The binder, an antibody Fv, covered a loop-rich surface of plant intracellular Ras-group-related LRR protein 7 from grasses (Poaceae), including a short helix and strand. All structures and binding effects below were predicted, not measured.

Target: MGCCSSRSSDSPASRVTRWRSTGIVALRDARLKEVPNEVLQVGNSLRTLDLTNNKLVEIPQEIGTLANMQRLVYVFFHVQP

Starting design: VH: DVQLQESGPGLVKPSQSLSLTCTVTGYSITSRDLWNWIRQFPGNKLEWMGYIYQDGDTYYNPSLKSRISITRDTSKNQFFLQLNSVTTEDTATYYCAIAYDNEEYWGQGTLVTVSA VL: DIVLTQSPTIMSVSPGEKVTLTCSASSSIISLLLYWYQQKPGSSPKVWIYSASNLASGVPARFSGSGSGTSYSLTISSMEAEDAASYFCLQGFKTPLTFGGGTKLELK

In silico complex, binder last:
């Protein structure tokens, strides 16, 4: 059953469900000071994490336990996908 | 193309302040990204000093704590480094740097010698 | 702070020989945020390997990178004269961003 209309973008559970289906989390230009906890909830479905243009000072150690991640974009050293 | 160039005095006396300018061409410092200062000591060791974000917020290496200040003048598309209370241990080549469009851009570096 | 230790400080290698440079981290880091830089005299550092194992654009295929956790390496399968330079590792996992002390690679 499809749920969530326009307001699903605000729900952590709805975001995790979408992210698990695509394997892609893109949180660009969002003024983030920390990685949202729901990113970790995507689990081993996560393949690409794009955190470009935020105010992050560290990546949680737990992100390193996500075994299938192939691409992690973080702000200072811009690398090719 | 984005270009960065460091400028400032090459000689500073101990206990004084070190002040450098990074002049940016080909890209606005208010667009996005982190605008960095990095230094390289004699013997080649590199140290990341801090950055200023496109909205003016800063983050500094804790090793430099209250001695460092990074500021900007958006009208001149420049950002600045000030390091207070310098000692001979602050002698280094100073670089400004940014990542943009899948590339990193560094200035050529400017040597600052701290000597009586 | 995460300390990156590179050894040896200087390494002399004959043309055609295999080179392995090491970088050890004081605590575990995410390999996707481990970088290598090459620097030649008179120039600023250039990113050479990103995400522990991916070659930056224009880097010869004789270079490779590997590692995870606290142990990382850069390998040159067959040393060439143009590879003589200083090499630095960098971690982008946690601020402050920290560089290794570097290894100066010389042609014997």
């Amino acid at each position: 059953m499809g749920c969530c209309s326009s307001r699903s973008s605000d729900s952590p559970a709805s975001r995790v469900t979408r992210w698990r289906s695509t394997g892609i989390v893109a949180l660009r230009d969002a003024r983030l000071k920390e990685v949202p906890n729901e990113v970790l909830q995507v689990g081993n479905s996560l393949r690409t994490l794009d955190l470009t243009n935020n105010k992050l000072v560290e990546i949680p150690q737990e992100i390193g336990t996500l075994a299938n991640m192939q691409r992690l974009v973080y702000v200072f050293f811009h690398v090719q996908p | 193309d984005v270009q960065l160039q460091e400028s400032g005095p090459g000689l500073v006396k101990p206990s004084q302040s070190l002040s450098l300018t990074c002049t940016v061409t080909g890209y606005s410092i208010t667009s996005r990204d982190l605008w960095n200062w990095i230094r390289q000591f004699p013997g080649n060791k590199l140290e990341w000093m801090g950055y200023i974000y496109q909205d003016g917020d800063t983050y500094y290496n804790p090793s430099l704590k209250s001695r460092i200040s990074i500021t900007r003048d958006t009208s001149k598309n420049q950002f600045f480094l000030q390091l207070n209370s310098v000692t001979t241990e602050d002698t280094a080549t100073y670089y400004c740097a940014i990542a943009y469009d899948n590339e990193e851009y560094w200035g050529q570096g400017t040597l600052v010698t701290v000597s009586a | 702070d995460i300390v990156l230790t590179q050894s040896p400080t200087i390494m002399s290698v004959s043309p055609g020989e295999k080179v392995t440079l090491t970088c050890s981290a004081s605590s575990s880091i995410i390999s996707l945020l481990l970088y290598w830089y090459q620097q030649k005299p008179g120039s600023s550092p250039k990113v050479w390997i990103y995400s522990a194992s991916n070659l930056a654009s224009g880097v010869p295929a004789r270079f490779s990178g590997s590692g995870s956790g606290t142990s990382y390496s850069l390998t040159i399968s067959s040393m060439e004269a143009e590879d003589a330079a200083s090499y630095f590792c960098l971690q982008g996992f946690k601020t402050p961003l920290t560089f290794g002390g570097g290894t100066k690679l010389e042609l014997k």

Numbering runs sequentially along each chain. Binder residues are marked heavy or light, and all others belong to the target. Each trial was compared with the baseline, the best design so far, initially the starting one.

## Trial 1

The substitutions were heavy Y to E at position 53, heavy D to E at position 55 and light T to L at position 95. The tyrosine had lain against N53, N54 and K55, the aspartate paired with K55, and the threonine hydrogen-bonded to V57. Following these changes, the binder was predicted to bind more weakly. No reliable pose emerged to explain why.

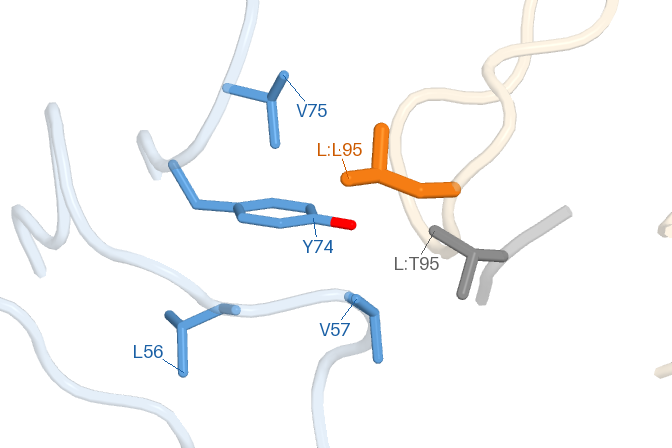
Light T to L at position 95 near V57 and Y74, with the old side chain gray, the new one orange and target residues blue. Each close-up shows one of several predicted models, with close polar atoms joined by dashes; only those that persist from model to model count as bonds in the text.

## Trial 2

This trial combined heavy R to Y at position 32, Y to H at position 53 and A to L at position 99 with light T to N at position 95. The originals had touched D29, N53 to K55, F76 and F77, and V57, respectively. Against the baseline, the variant was modelled as the weaker binder. Its placement was uncertain, and no single substitution could be blamed.

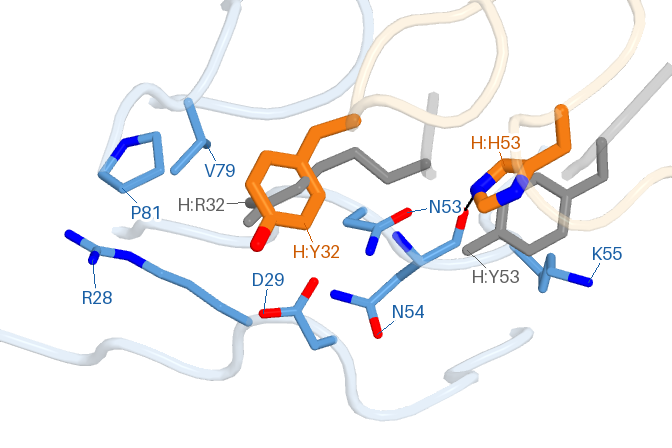
Heavy R to Y at position 32 and Y to H at position 53, near D29, N53 and K55.

## Trial 3

Heavy R to D at position 32, A to N at position 99 and N to D at position 102 accompanied light T to M at position 95. The originals had contacted D29, F76 and F77, H78, and V57, respectively. Predicted affinity was roughly maintained, and the baseline stayed. Heavy D102 formed a salt bridge with R71 and heavy N99 bonded to the F77 backbone, perhaps offsetting the lost D29 salt bridge and hydrogen bonds to N53.

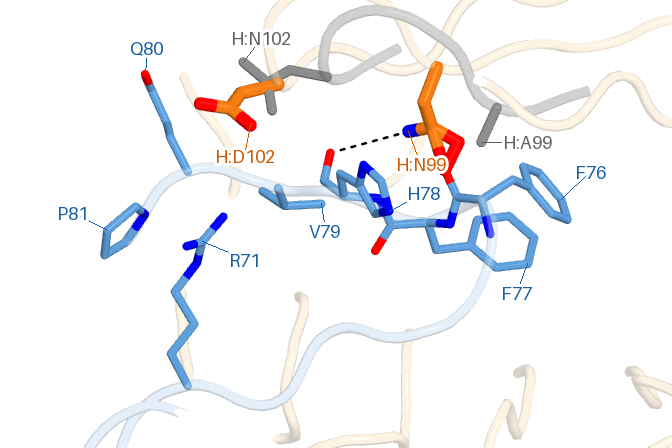
Heavy N to D at position 102 and A to N at position 99, near R71, F77 and H78.

## Trial 4

Heavy Y to E at position 53 was tried alone, replacing the CDR-H2 tyrosine that covered N53 to K55 and bonded to the N53 backbone. On this prediction, it would weaken binding. No dependable pose resulted, but glutamate plausibly could not replace the ring's broad packing, even with positive K55 nearby.

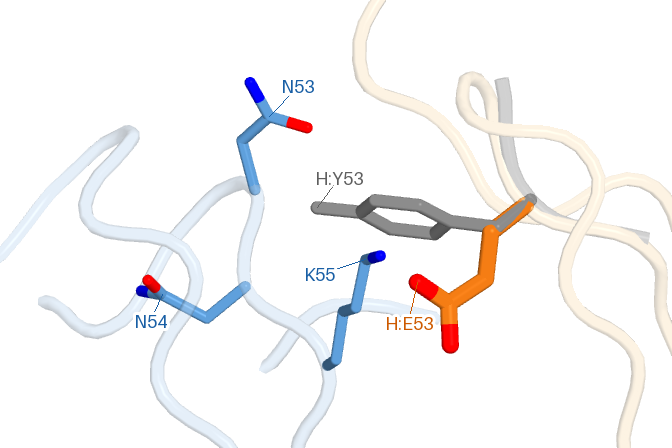
Heavy Y to E at position 53, overlaid on the earlier pose beside N53, N54 and K55.

## Trial 5

Light L to M at position 33 changed a CDR-L1 leucine nestled against I59, L72 and Y74. The computed verdict was a probable impairment. The pose was unresolved, though this hydrophobic patch may suit branched leucine better than flexible methionine.

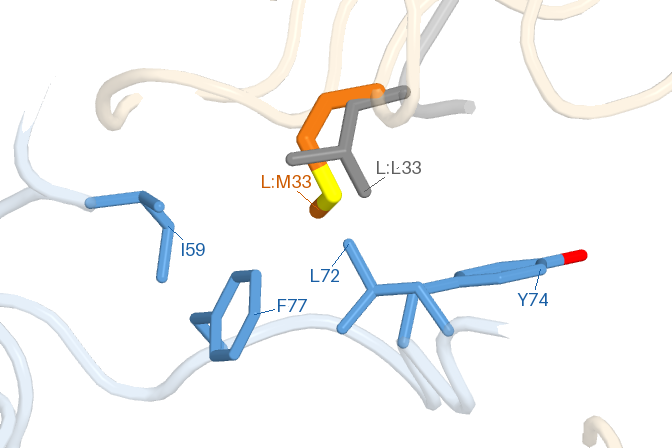
Light L to M at position 33, near I59, L72 and Y74.

## Trial 6

Heavy Y to Q at position 51 replaced a tyrosine that only grazed L56. Predicted binding went down, with no trustworthy pose. So slight a contact did not explain the loss, and the ring may instead have supported the binder's own structure.

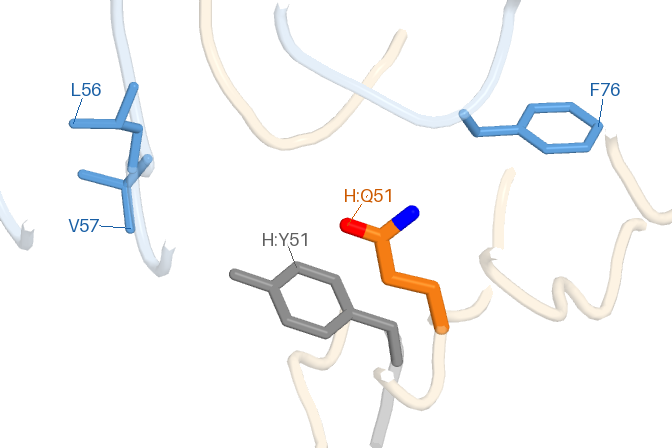
Heavy Y to Q at position 51, near L56, V57 and F76.

## Trial 7

Heavy L to F at position 34 and D to T at position 101 joined light L to Y at position 32. The heavy leucine had touched V75, the aspartate nothing consistently, and the light leucine M69, Q70 and L72. The resulting binder was expected to bind more weakly. The larger rings may have crowded the interface, but no firm pose was available to confirm this.

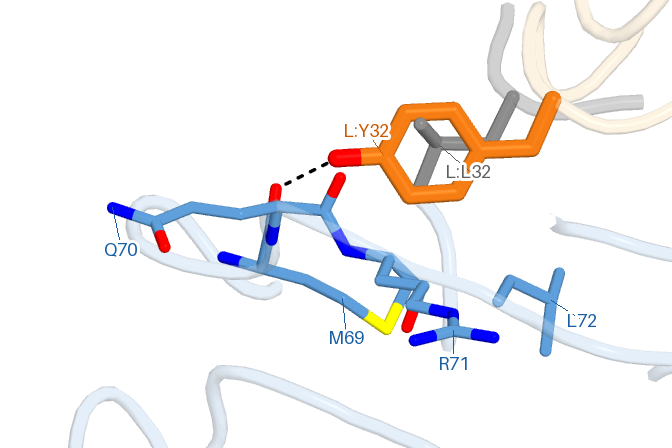
Light L to Y at position 32, near M69, Q70 and L72.

## Trial 8

Light L to R at position 33 came with light S to D at position 57. The leucine had rested on I59, L72 and Y74, while the serine brushed Q80. The variant bound more weakly than the baseline in the prediction, without a settled pose. Burying a charge in that hydrophobic patch was a plausible cost, though not isolated.

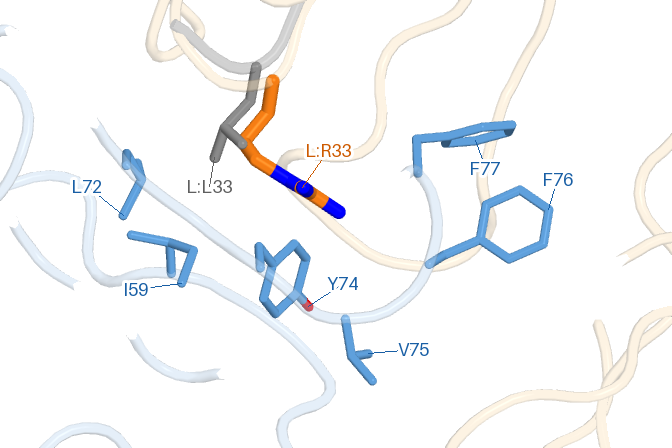
Light L to R at position 33, overlaid on the earlier pose beside I59, L72 and Y74.

## Trial 9

Light F to Q at position 93 replaced a CDR-L3 residue that packed on I59, P60 and Q61 and paired backbone to backbone with I59. Predicted affinity improved greatly, and this became the baseline. Glutamine kept the pairing and added a side-chain hydrogen bond to the I59 backbone, while its own backbone bonded to Y74. Satisfying an exposed backbone group probably mattered more here than aromatic packing.

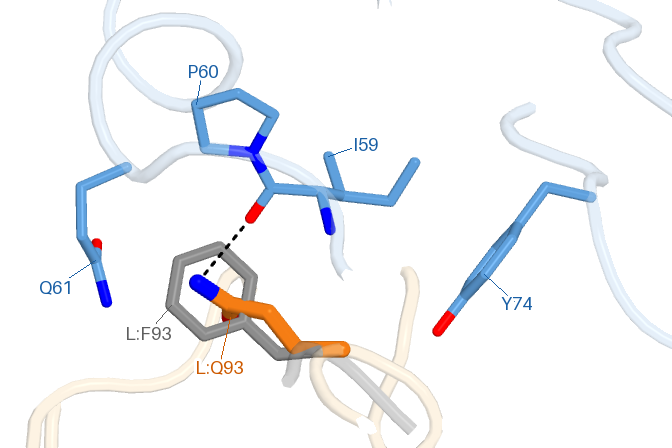
Light F to Q at position 93, near I59, Q61 and Y74.

## Trial 10

Light A to E at position 56 altered a CDR-L2 residue with no stable target contact. On this prediction, binding would be about the same, so the baseline stood. The glutamate found no steady partner either, which likely explained the indifference.

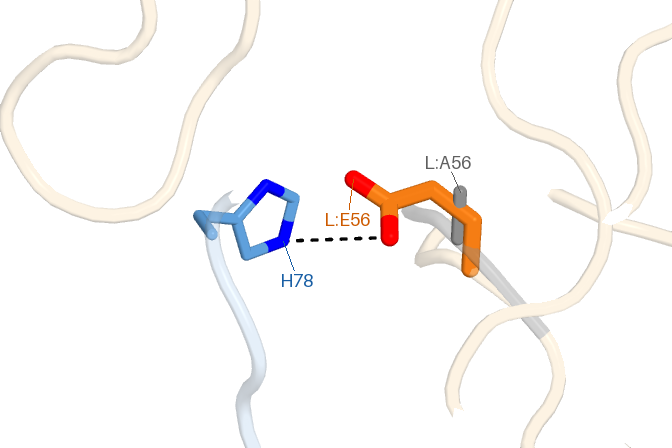
Light A to E at position 56, near H78.

## Trial 11

Light S to G at position 28 was paired with light L to V at position 32. The serine's backbone had bonded to Q61, and the leucine had spanned M69, Q70 and L72. The modelled effect was a likely impairment. Glycine kept the Q61 bond, but shorter valine no longer reached Q70, and light Q93 lost its I59 packing and Y74 bond. Reduced reach or a looser loop could have been responsible.

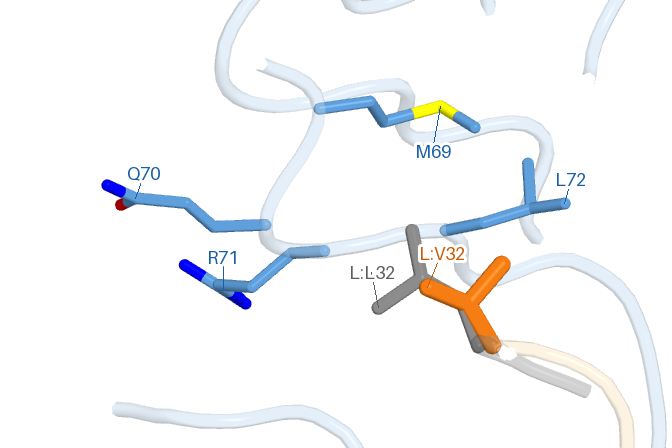
Light L to V at position 32, near M69, Q70 and L72.

## Trial 12

Heavy A to N at position 99 was combined with light A to E at position 56, G to A at position 92 and T to M at position 95. The heavy alanine had contacted F76 and F77, the light alanine nothing steadily, the glycine Y74, and the threonine V57. Computed binding went up, and all were carried forward.

Light E56 now hydrogen-bonded to H78, light A92 and M95 kept their backbone bonds, and heavy N99 made only faint contact. Alanine may have stiffened CDR-L3. The other substitutions had appeared in neutral trials, but on different backgrounds, so credit remained unassigned.

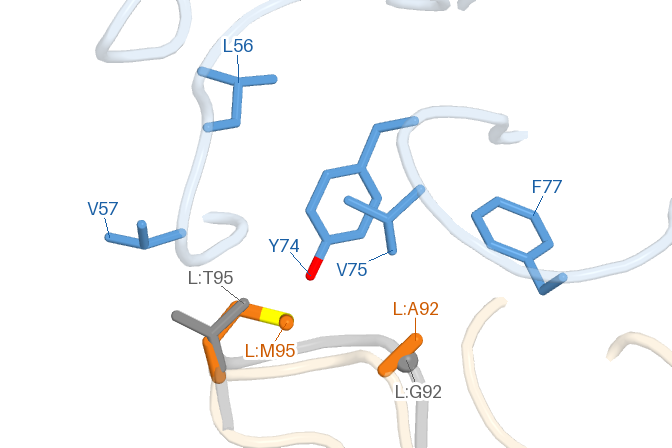
Light T to M at position 95 and G to A at position 92, near V57 and Y74.

## Trial 13

Heavy R to D at position 32 replaced an arginine that paired with D29 but sat near like-charged R28. The binder was then predicted to bind about as strongly as before, and the substitution was not kept. Aspartate faced a like charge in D29, while heavy D55 gained a salt bridge with R31. The electrostatic gains and losses apparently cancelled.

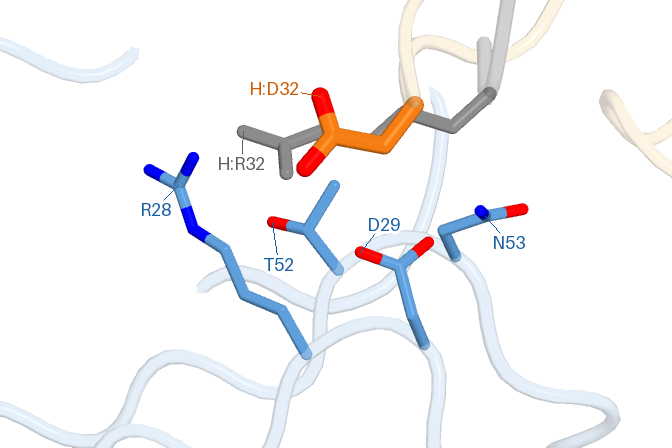
Heavy R to D at position 32, near R28 and D29.

## Trial 14

CDR-H3 received heavy Y to G at position 100 and E to Q at position 104. The tyrosine had lacked a steady contact, and the glutamate had skimmed F76, F77 and H78. The variant was predicted to bind tighter and became the baseline. Heavy Q104 packed on F76 and F77, and heavy N99 bonded to the V75 backbone. Shedding bulk and charge together may have let the loop settle against the rings.

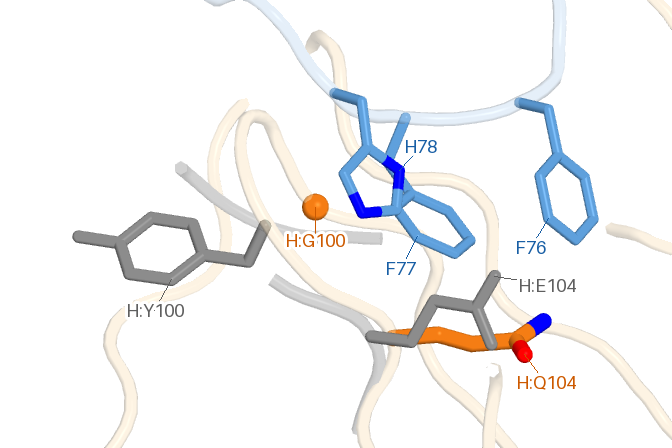
Heavy E to Q at position 104 and Y to G at position 100, near F76 and F77.

## Trial 15

Heavy N to A at position 99, heavy Q to E at position 104 and light Q to F at position 93 restored starting residues. The outgoing side chains had bonded to the V75 backbone, packed on F76 and F77, and bonded to the I59 backbone, respectively. Predicted affinity worsened sharply. All the replacements packed on the target, but those side-chain hydrogen bonds vanished. Trial 9 suggested that losing light Q93 contributed.

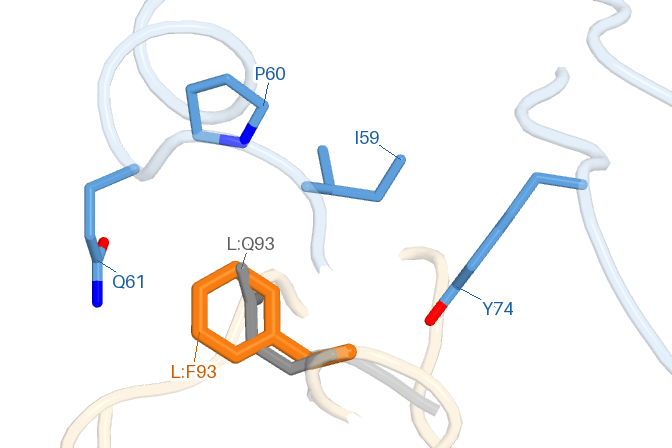
Light Q to F at position 93, near I59, Q61 and Y74.

## Trial 16

Heavy Y to V at position 59 accompanied light S to N at position 28 and Y to M at position 50. The originals had touched V57, Q61 and H78, respectively. On this prediction, the set would strengthen binding, and it became the baseline. Light N28 added a side-chain hydrogen bond to Q61, and light M50 packed on F77 and V79. Together these may have outweighed heavy V59's fainter contact with V57.

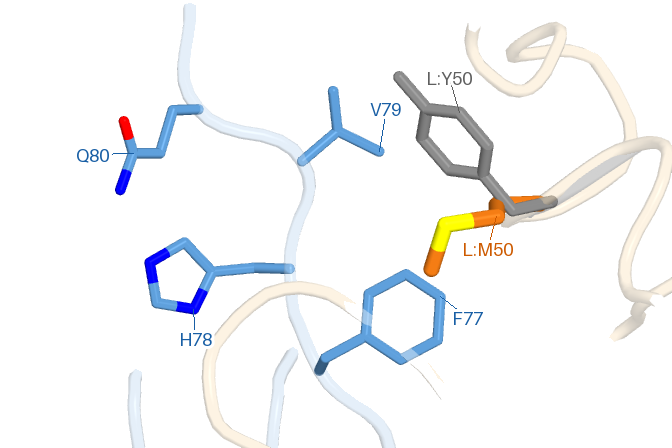
Light Y to M at position 50, near F77, H78 and V79.

## Trial 17

Heavy D to Y at position 57 and D to M at position 101 joined light Q to G at position 93. The aspartates had respectively paired with K55 and grazed F77 and H78, and the glutamine had bonded to I59. The computed result was a probable large impairment. Tyrosine traded the salt bridge for packing, methionine made little contact, and glycine kept only the backbone pairing. Light N28 also lost its side-chain bond to Q61. These polar losses likely shared the blame.

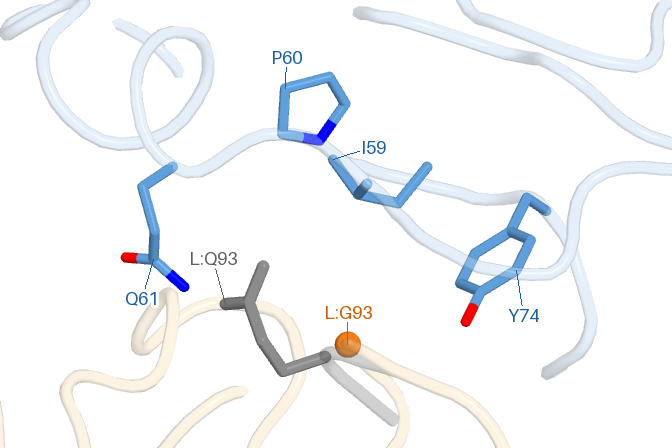
Light Q to G at position 93, near I59, Q61 and Y74.

## What the target wants

The best design came from trial 16 and was predicted to bind far better than the start, with a confidently modelled interface.

Final design: VH: DVQLQESGPGLVKPSQSLSLTCTVTGYSITSRDLWNWIRQFPGNKLEWMGYIYQDGDTVYNPSLKSRISITRDTSKNQFFLQLNSVTTEDTATYYCAINGDNEQYWGQGTLVTVSA VL: DIVLTQSPTIMSVSPGEKVTLTCSASSNIISLLLYWYQQKPGSSPKVWIMSASNLESGVPARFSGSGSGTSYSLTISSMEAEDAASYFCLQAQKMPLTFGGGTKLELK

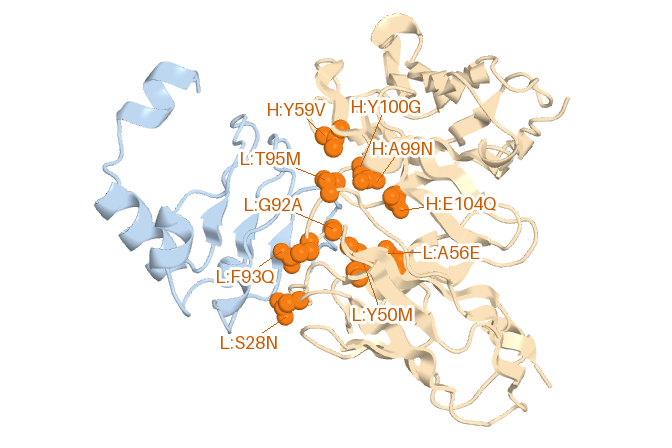
The final complex, with the target pale blue, the binder pale orange and side chains differing from the start as orange spheres.

The predictions favored light CDR-L3 pairing with the backbone of V57 and I59, and most clearly a glutamine at light position 93 that could hydrogen-bond to I59. They also favored leucines at light positions 32 and 33 against the patch around L72, and heavy Y53 over N54 and K55, with heavy D55 and D57 supplying negative charge to K55.

Support for other choices came only from combinations: light N28 at Q61, heavy N99 at the V75 backbone, and uncharged heavy Q104 and light M50 against F77. Heavy position 32 tolerated either charge.

The predictions argued against replacing heavy Y51 or Y53 with smaller polar residues, disturbing the light-chain leucines even conservatively, or giving up the light Q93 side-chain hydrogen bond.